# Nanobody mutations against a Methanobrevibacter DUF2283 protein

The target was a DUF2283 domain-containing protein from Methanobrevibacter. The site was a largely acidic surface of strands and adjoining loops, interspersed with hydrophobic side chains.

Target sequence: MSSGKPLIKNYDYECDALMLKYDGNYDYDYSLELSNDVIVDFDINGIPCAFEFLNASKLFGFDKSSLMNIKKINVSINVTSKLIELSTLIVVLVHNKSVSNRLRNSLANNVNLPELNLAFV

Starting nanobody (VHH) sequence: EVQLVESGGGVVQPGGSLRLSCVASRITFNHHLMAWYRQTPGNQRDWLATIVTSRRKKYADSVKGRFTVSRDNAKNTVYLQMNSLRPEDTALYYCRDFLSDYWGQGTLVTVSS

Backbone model:
């Protein structure tokens, strides 16, 4: 699999929000809601720099306590002239065993975002 | 970086109302996740409310029906309208920007007779 841009993860247990941010410098510009609970943040160059998940336990099908113990994350975002596709894989540790789930989101590209294909780890 | 300044705190009697404001200094700050928390001495910060858009909001059970979060993106401001205040609502109130992971300095609310 391709090497991805590094991520910092931050899960807020009480509000059940998961933030995945590029682990580097970026200048935030704007946000796009892919769905009710999934937001992609873009930098001034139109490059995705963060991914925000509300109701994360429900979205990923894990208990909130499991999201405190995320072992691995892979994020894939693909933008074409017609479609924005996000794939988020999360691996958590439950009773010393790895359990994973993948969330997929898509939205029509009605905002003329430039084409790109990026991965984050 | 984003800087957040909370205001609107003060002393109010039980049953009263206050409106808190959180002003962000960045001009490109828009529709990303913002939240309100509060803290009493010796305790962790408690989450109260989250807002993404004017229609996408979430509240802790302890304040649901009494507190309303809102935002005015033209002013880079998030609000917390607090009604039917109780003595247990006495705390230092903070806003948070999840994207930058920055917190404000807080504004004090005291509910006492």
């Amino acid at each position: 699999m391709s090497s991805g841009k590094p991520l910092i993860k931050n899960y807020d247990y009480e509000c059940d929000a998961l933030m995945l941010k590029y682990d580097g410098n970026y200048d935030y510009d704007y946000s796009l809601e892919l769905s009710n609970d999934v937001i992609v943040d873009f930098d001034i160059n139109g490059i995705p720099c963060a991914f925000e998940f509300l109701n994360a336990s429900k979205l990923f099908g894990f208990d909130k306590s499991s999201l405190m113990n995320i072992k691995k994350i892979n994020v894939s975002i693909n933008v074409t002239s017609k479609l924005i596709e996000l794939s988020t894989l999360i691996v958590v540790l439950v009773h010393n065993k790895s359990v994973s789930n993948r969330l997929r989101n898509s939205l029509a590209n009605n905002v003329n975002l430039p084409e790109l294909n990026l991965a984050f780890v | 970086e984003v800087q957040l300044v909370e205001s609107g705190g003060g002393v109010v009697q039980p049953g009263g109302s206050l409106r808190l404001s959180c002003v962000a200094s960045r001009i490109t700050f828009n529709h990303h996740l913002m939240a309100w928390y509060r803290q009493t001495p010796g305790n962790q910060r408690d989450w109260l409310a989250t807002i993404v858009t004017s229609r996408r909001k979430k509240y802790a059970d302890s304040v649901k029906g009494r507190f309303t979060v809102s935002r005015d993106n033209a002013k880079n401001t998030v609000y917390l309208q607090m009604n039917s205040l109780r003595p247990e609502d006495t705390a230092l109130y903070y806003c948070r920007d999840f994207l930058s992971d920055y917190w404000g300095q807080g504004t004090l609310v005291t509910v006492s007779s």

Residues are numbered sequentially along each chain, not by an antibody scheme, and every mutation was in the binder. All structures and outcomes were computed, not measured, and real binding may differ.

## 1. T28→V, H31→I

With T28→V and H31→I in CDR1, the mutant was predicted to bind about as well as the start. Both positions only grazed the target before and after, which probably left the new hydrophobic side chains little to bury. The starting sequence remained the working design.

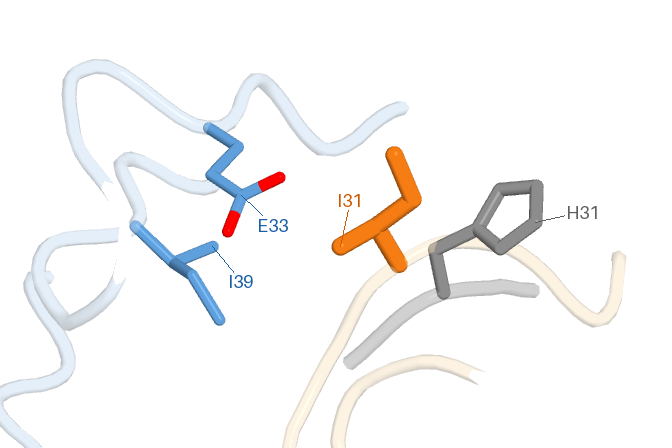
H31→I with target E33 and I39, showing the old side chain in gray, the new one in orange and target residues in blue. Only one of the repeated predictions is pictured each time, with dashes for its possible hydrogen bonds; the text counts only contacts that most of the models share.

## 2. R26→E, F98→Q

R26→E in CDR1 and F98→Q in CDR3 made binding far less likely, by the model, which could not place the mutant reliably. Binder R26 had made no lasting contact, whereas F98 had rested against target D12 and C15. Trading that ring for a polar amide was the likelier cause, though it was not tested alone.

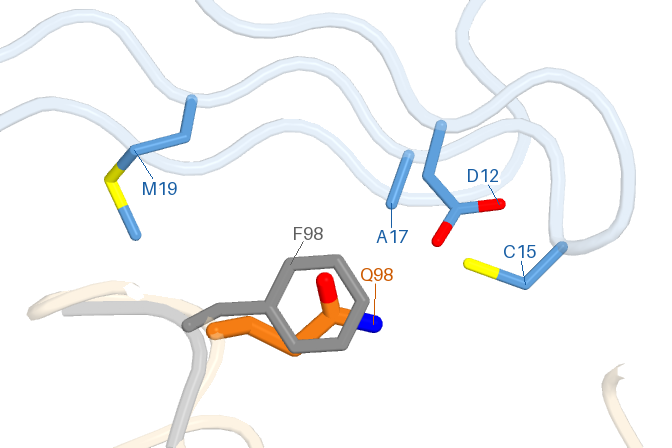
F98→Q laid onto the earlier pose, with target D12, C15, A17 and M19.

## 3. V52→A, T53→S

The CDR2 pair V52→A and T53→S was predicted to bind far better and became the working design. Binder V52 had leaned on target I39 and L54, which alanine only brushed. Binder T53 had hardly reached target E33, but serine hydrogen-bonded to target S31, D41 and E52, with a backbone bond to E52 as well.

The nanobody shifted, bringing its H31 against target Y28 and giving up hydrogen bonds at its W47, K58 and L99. The smaller side chains probably let CDR2 settle where a hydroxyl could reach the acidic groups, although their contributions were not separated.

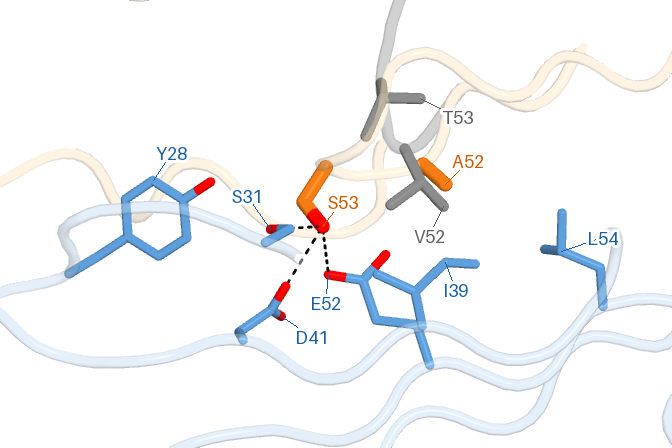
T53→S and V52→A, the old binder laid onto the new pose, with target S31, I39, D41 and E52.

## 4. F98→L, L99→R

Predicted binding was far worse with F98→L and L99→R in CDR3, and no dependable pose emerged. Binder F98 had covered target D12, C15, A17 and M19, while L99 lay against target M19 and K21. Shrinking that cover while bringing a positive charge near the lysine may have been too costly in this background.

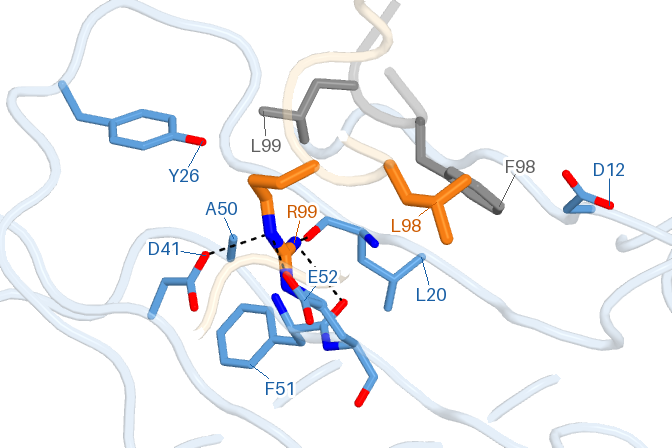
F98→L and L99→R with target D12, Y26, D41 and E52.

## 5. F29→L, F98→L, S100→D

The mutant carrying F29→L, F98→L and S100→D was predicted to bind more tightly, and all three mutations entered the working design. Binder S100 had no lasting partner, but aspartate formed a salt bridge with target K21, a basic residue in an acidic site. Binder L98 covered less than phenylalanine, yet stayed against target D12 and made a backbone hydrogen bond to target N10. Position 29 in CDR1 stayed out of contact.

The salt bridge was a plausible source of the gain. Since F98→L had also appeared in mutant 4, the accompanying mutations evidently mattered.

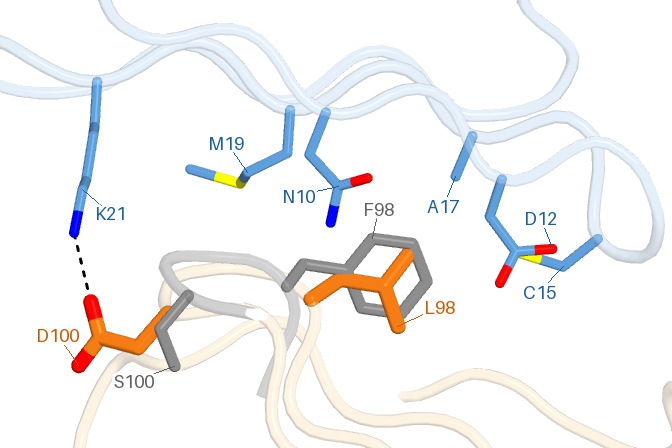
F98→L and S100→D with target N10, D12, M19 and K21.

## 6. R56→I, L99→R

Combining R56→I with L99→R gave a mutant predicted to bind better, which became the working design. In CDR2, isoleucine gave up arginine's salt bridge to target E33 and hydrogen bonds to target N36, but still lay against both and reached the hydrophobic target I39. Binder R99 kept leucine's contact with target M19, adding a hydrogen bond to target Y26 and a backbone bond to target K21.

The arginine also sat near that lysine's like charge. Binder D100, absent from mutant 4, may have offset the repulsion here.

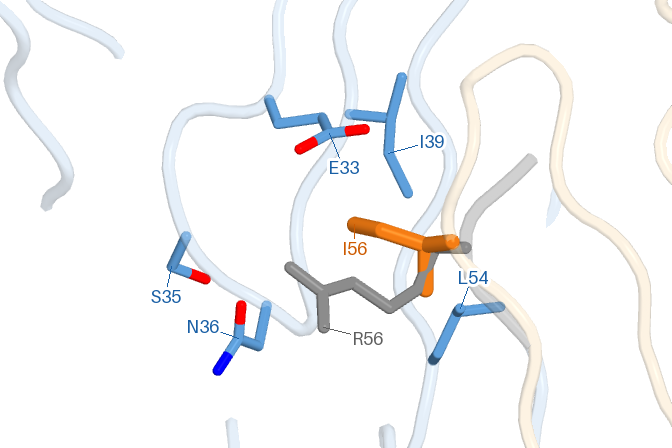
R56→I with target E33, N36, I39 and L54.

## 7. S54→D, D101→E

With S54→D and D101→E, the nanobody was predicted to bind far more weakly. Binder S54 had hydrogen-bonded to target E33 and touched target I39, whereas aspartate held no contact, possibly because the glutamate repelled it. In CDR3, E101 gained a hydrogen bond to target N10, but the pair was dropped.

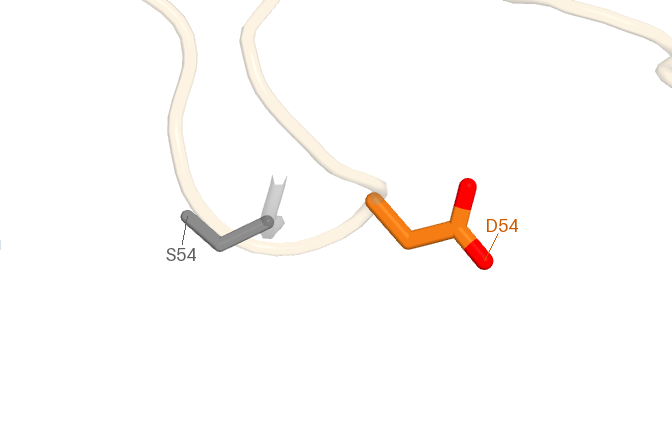
S54→D, the old binder laid onto the new pose, with no target residue near enough to draw.

## 8. I56→R, L98→F

Reverting two positions with I56→R and L98→F made predicted binding worse. Arginine regained its salt bridge to target E33, and phenylalanine again covered target C15 and A17. However, binder positions 52 and 56 lost their packing against target I39, and binder R55 and K58 lost hydrogen bonds. A close CDR2 fit may have mattered more than the recovered contacts.

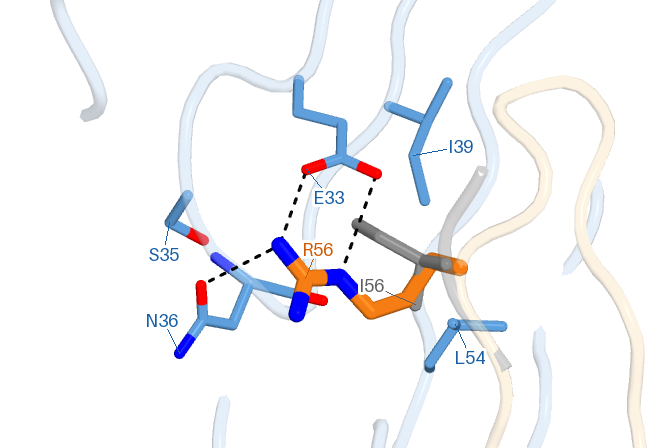
I56→R with target E33, N36, I39 and L54.

## 9. H31→G, I56→T, R96→K

H31→G, I56→T and R96→K left predicted binding about unchanged and were not kept. Glycine gave up most of histidine's contact with target Y28, threonine added a hydrogen bond to target E33, and lysine preserved the salt bridge to target D12. Binder N30 also met target Y28, so gains and losses may have cancelled.

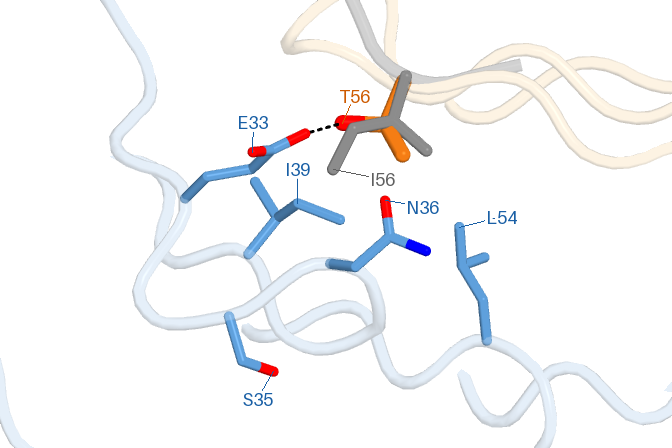
I56→T with target E33, N36, I39 and L54.

## 10. S53→N, I56→S, L98→F

The mutant with S53→N, I56→S and L98→F was predicted to bind far worse. Asparagine lost the hydrogen bonds to target S31, D41 and E52, and the small S56 only skimmed target E33 and N36. Binder F98 reached target C15 and A17 but lacked the backbone bond to target N10. The loosening of CDR2 probably dominated.

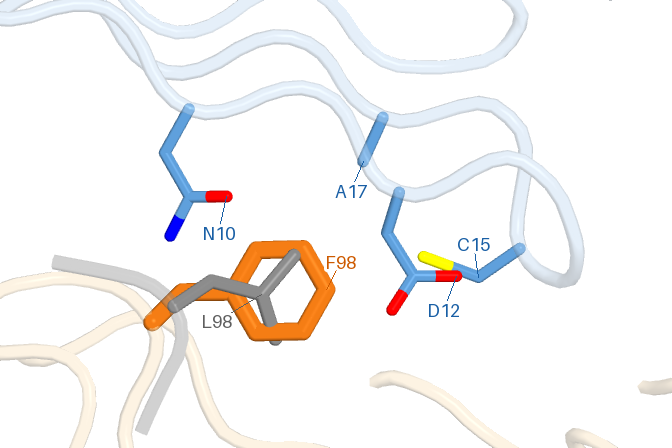
L98→F with target N10, D12, C15 and A17.

## 11. S54→I, R55→H, L98→E

By the model, S54→I, R55→H and L98→E made binding far less likely, leaving no trustworthy pose. Binder S54 and the R55 backbone had both hydrogen-bonded to target E33. Isoleucine removed the serine hydroxyl, and glutamate would have put a negative charge beside target D12; either could have hurt.

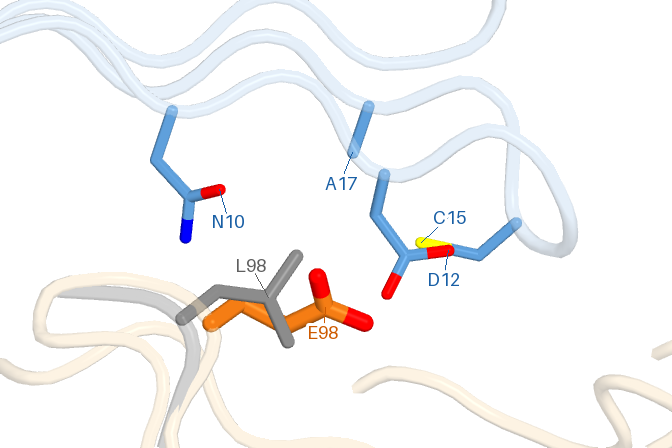
L98→E laid onto the earlier pose, with target N10, D12, C15 and A17.

## 12. A52→W, I56→Y, D100→Y

Far weaker binding was predicted for A52→W, I56→Y and D100→Y, and the mutant's placement was uncertain. Binder A52 and I56 had both fitted against target I39, where large rings may have lacked room. Tyrosine at position 100 also removed the charge that had paired with target K21.

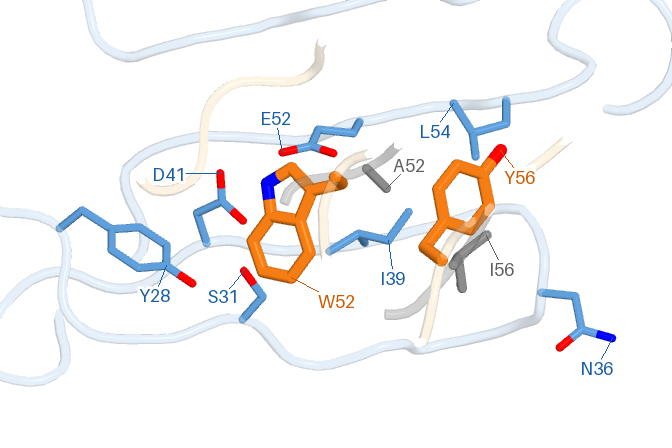
I56→Y and A52→W laid onto the earlier pose, with target N36, I39, E52 and L54.

## 13. K58→Q, L98→Y

The pair K58→Q and L98→Y was predicted to bind far worse, without a credible pose. Binder K58 in CDR2 had formed a salt bridge with target D37, bonded to the target N36 backbone and lain along target L54. Neutral glutamine could not keep the bridge, and tyrosine may have fitted poorly beside target D12.

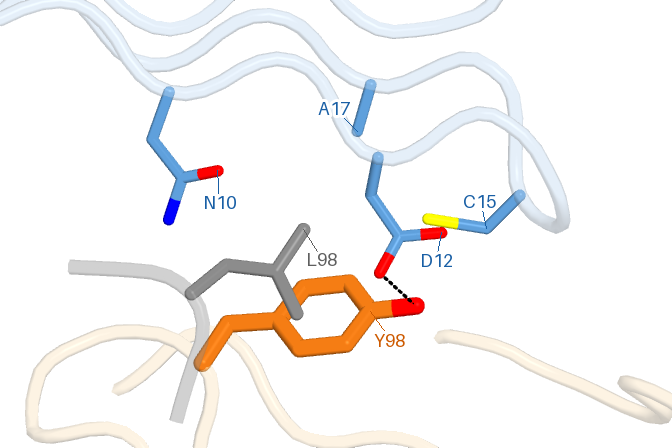
L98→Y with target N10, D12, C15 and A17.

## 14. H31→V, L33→H, A52→K

After H31→V, L33→H and A52→K, the model rated binding far less likely and settled on no clear arrangement. Binder H31 had touched target Y28, L33 had met target M19 and E52, and A52 had sat against target I39. A polar ring and a long, charged side chain plausibly disrupted the close packing at the latter two positions.

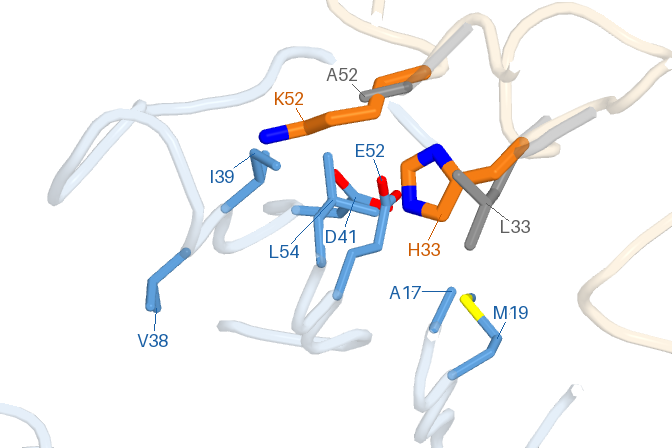
L33→H and A52→K laid onto the earlier pose, with target M19, I39, D41 and E52.

## 15. K58→T, L98→Y

K58→T with L98→Y was predicted to bind far more weakly and could not be positioned with confidence. Like glutamine, threonine lacked the charge to pair with target D37. Because mutant 13 also carried tyrosine at position 98, the cost of losing the lysine remained unresolved.

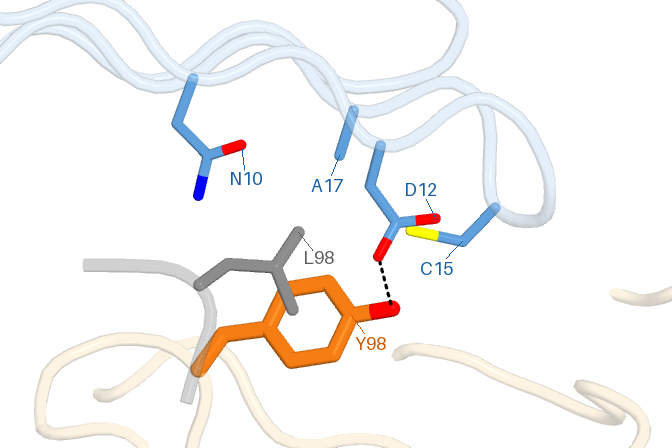
L98→Y with target N10, D12, C15 and A17.

## 16. S53→I, R99→V

Predicted binding was far worse with S53→I and R99→V, and no reliable complex emerged. Isoleucine had no hydroxyl to offer target S31, D41 and E52, and valine's side chain could not hydrogen-bond to target Y26. Together with mutant 10, this suggested that binder position 53 needed to be both small and polar.

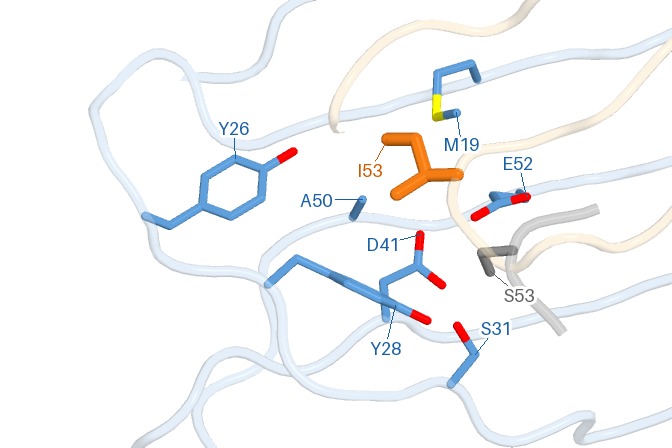
S53→I with target S31, D41 and E52.

## The final design and what the target favored

Mutant 6 was the best overall and was predicted to bind far better than the start, with a confidently modelled interface. It carried F29→L, V52→A, T53→S, R56→I, F98→L, L99→R and S100→D.

Final sequence: EVQLVESGGGVVQPGGSLRLSCVASRITLNHHLMAWYRQTPGNQRDWLATIASSRIKKYADSVKGRFTVSRDNAKNTVYLQMNSLRPEDTALYYCRDLRDDYWGQGTLVTVSS

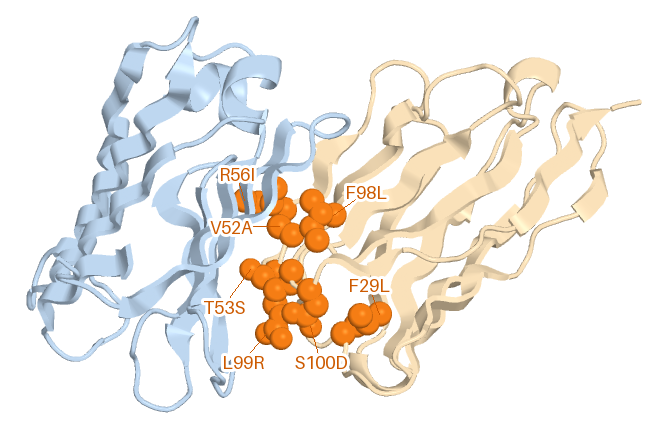
The final complex, with the target pale blue, the binder pale orange and side chains that differ from the start as orange spheres.

The predictions favored a compact CDR2: a small A52 against target I39, and serines at 53 and 54 donating hydrogen bonds to target D41, E52 and E33. Position 56 suited a medium, branched side chain, either isoleucine or, in one combination, threonine. Leucines at binder positions 33 and 98 supplied packing against target M19 and D12, respectively.

Around these, the model favored complementary charges: binder K58 for target D37, arginine or lysine at 96 for target D12, and D100 for target K21. Binder R99, which reached target M19 and Y26, was favored only in designs that also had D100. Framework residues Y37, R45 and W47 held the target's D12, E14 and C15 region.

Although mutations were always tested in groups, the predictions argued against bulk at binder positions 52 and 53, acids at 54 and 98 facing the target's own acids, polar replacements at 33 and 98, and loss of the charges at 58 and 100.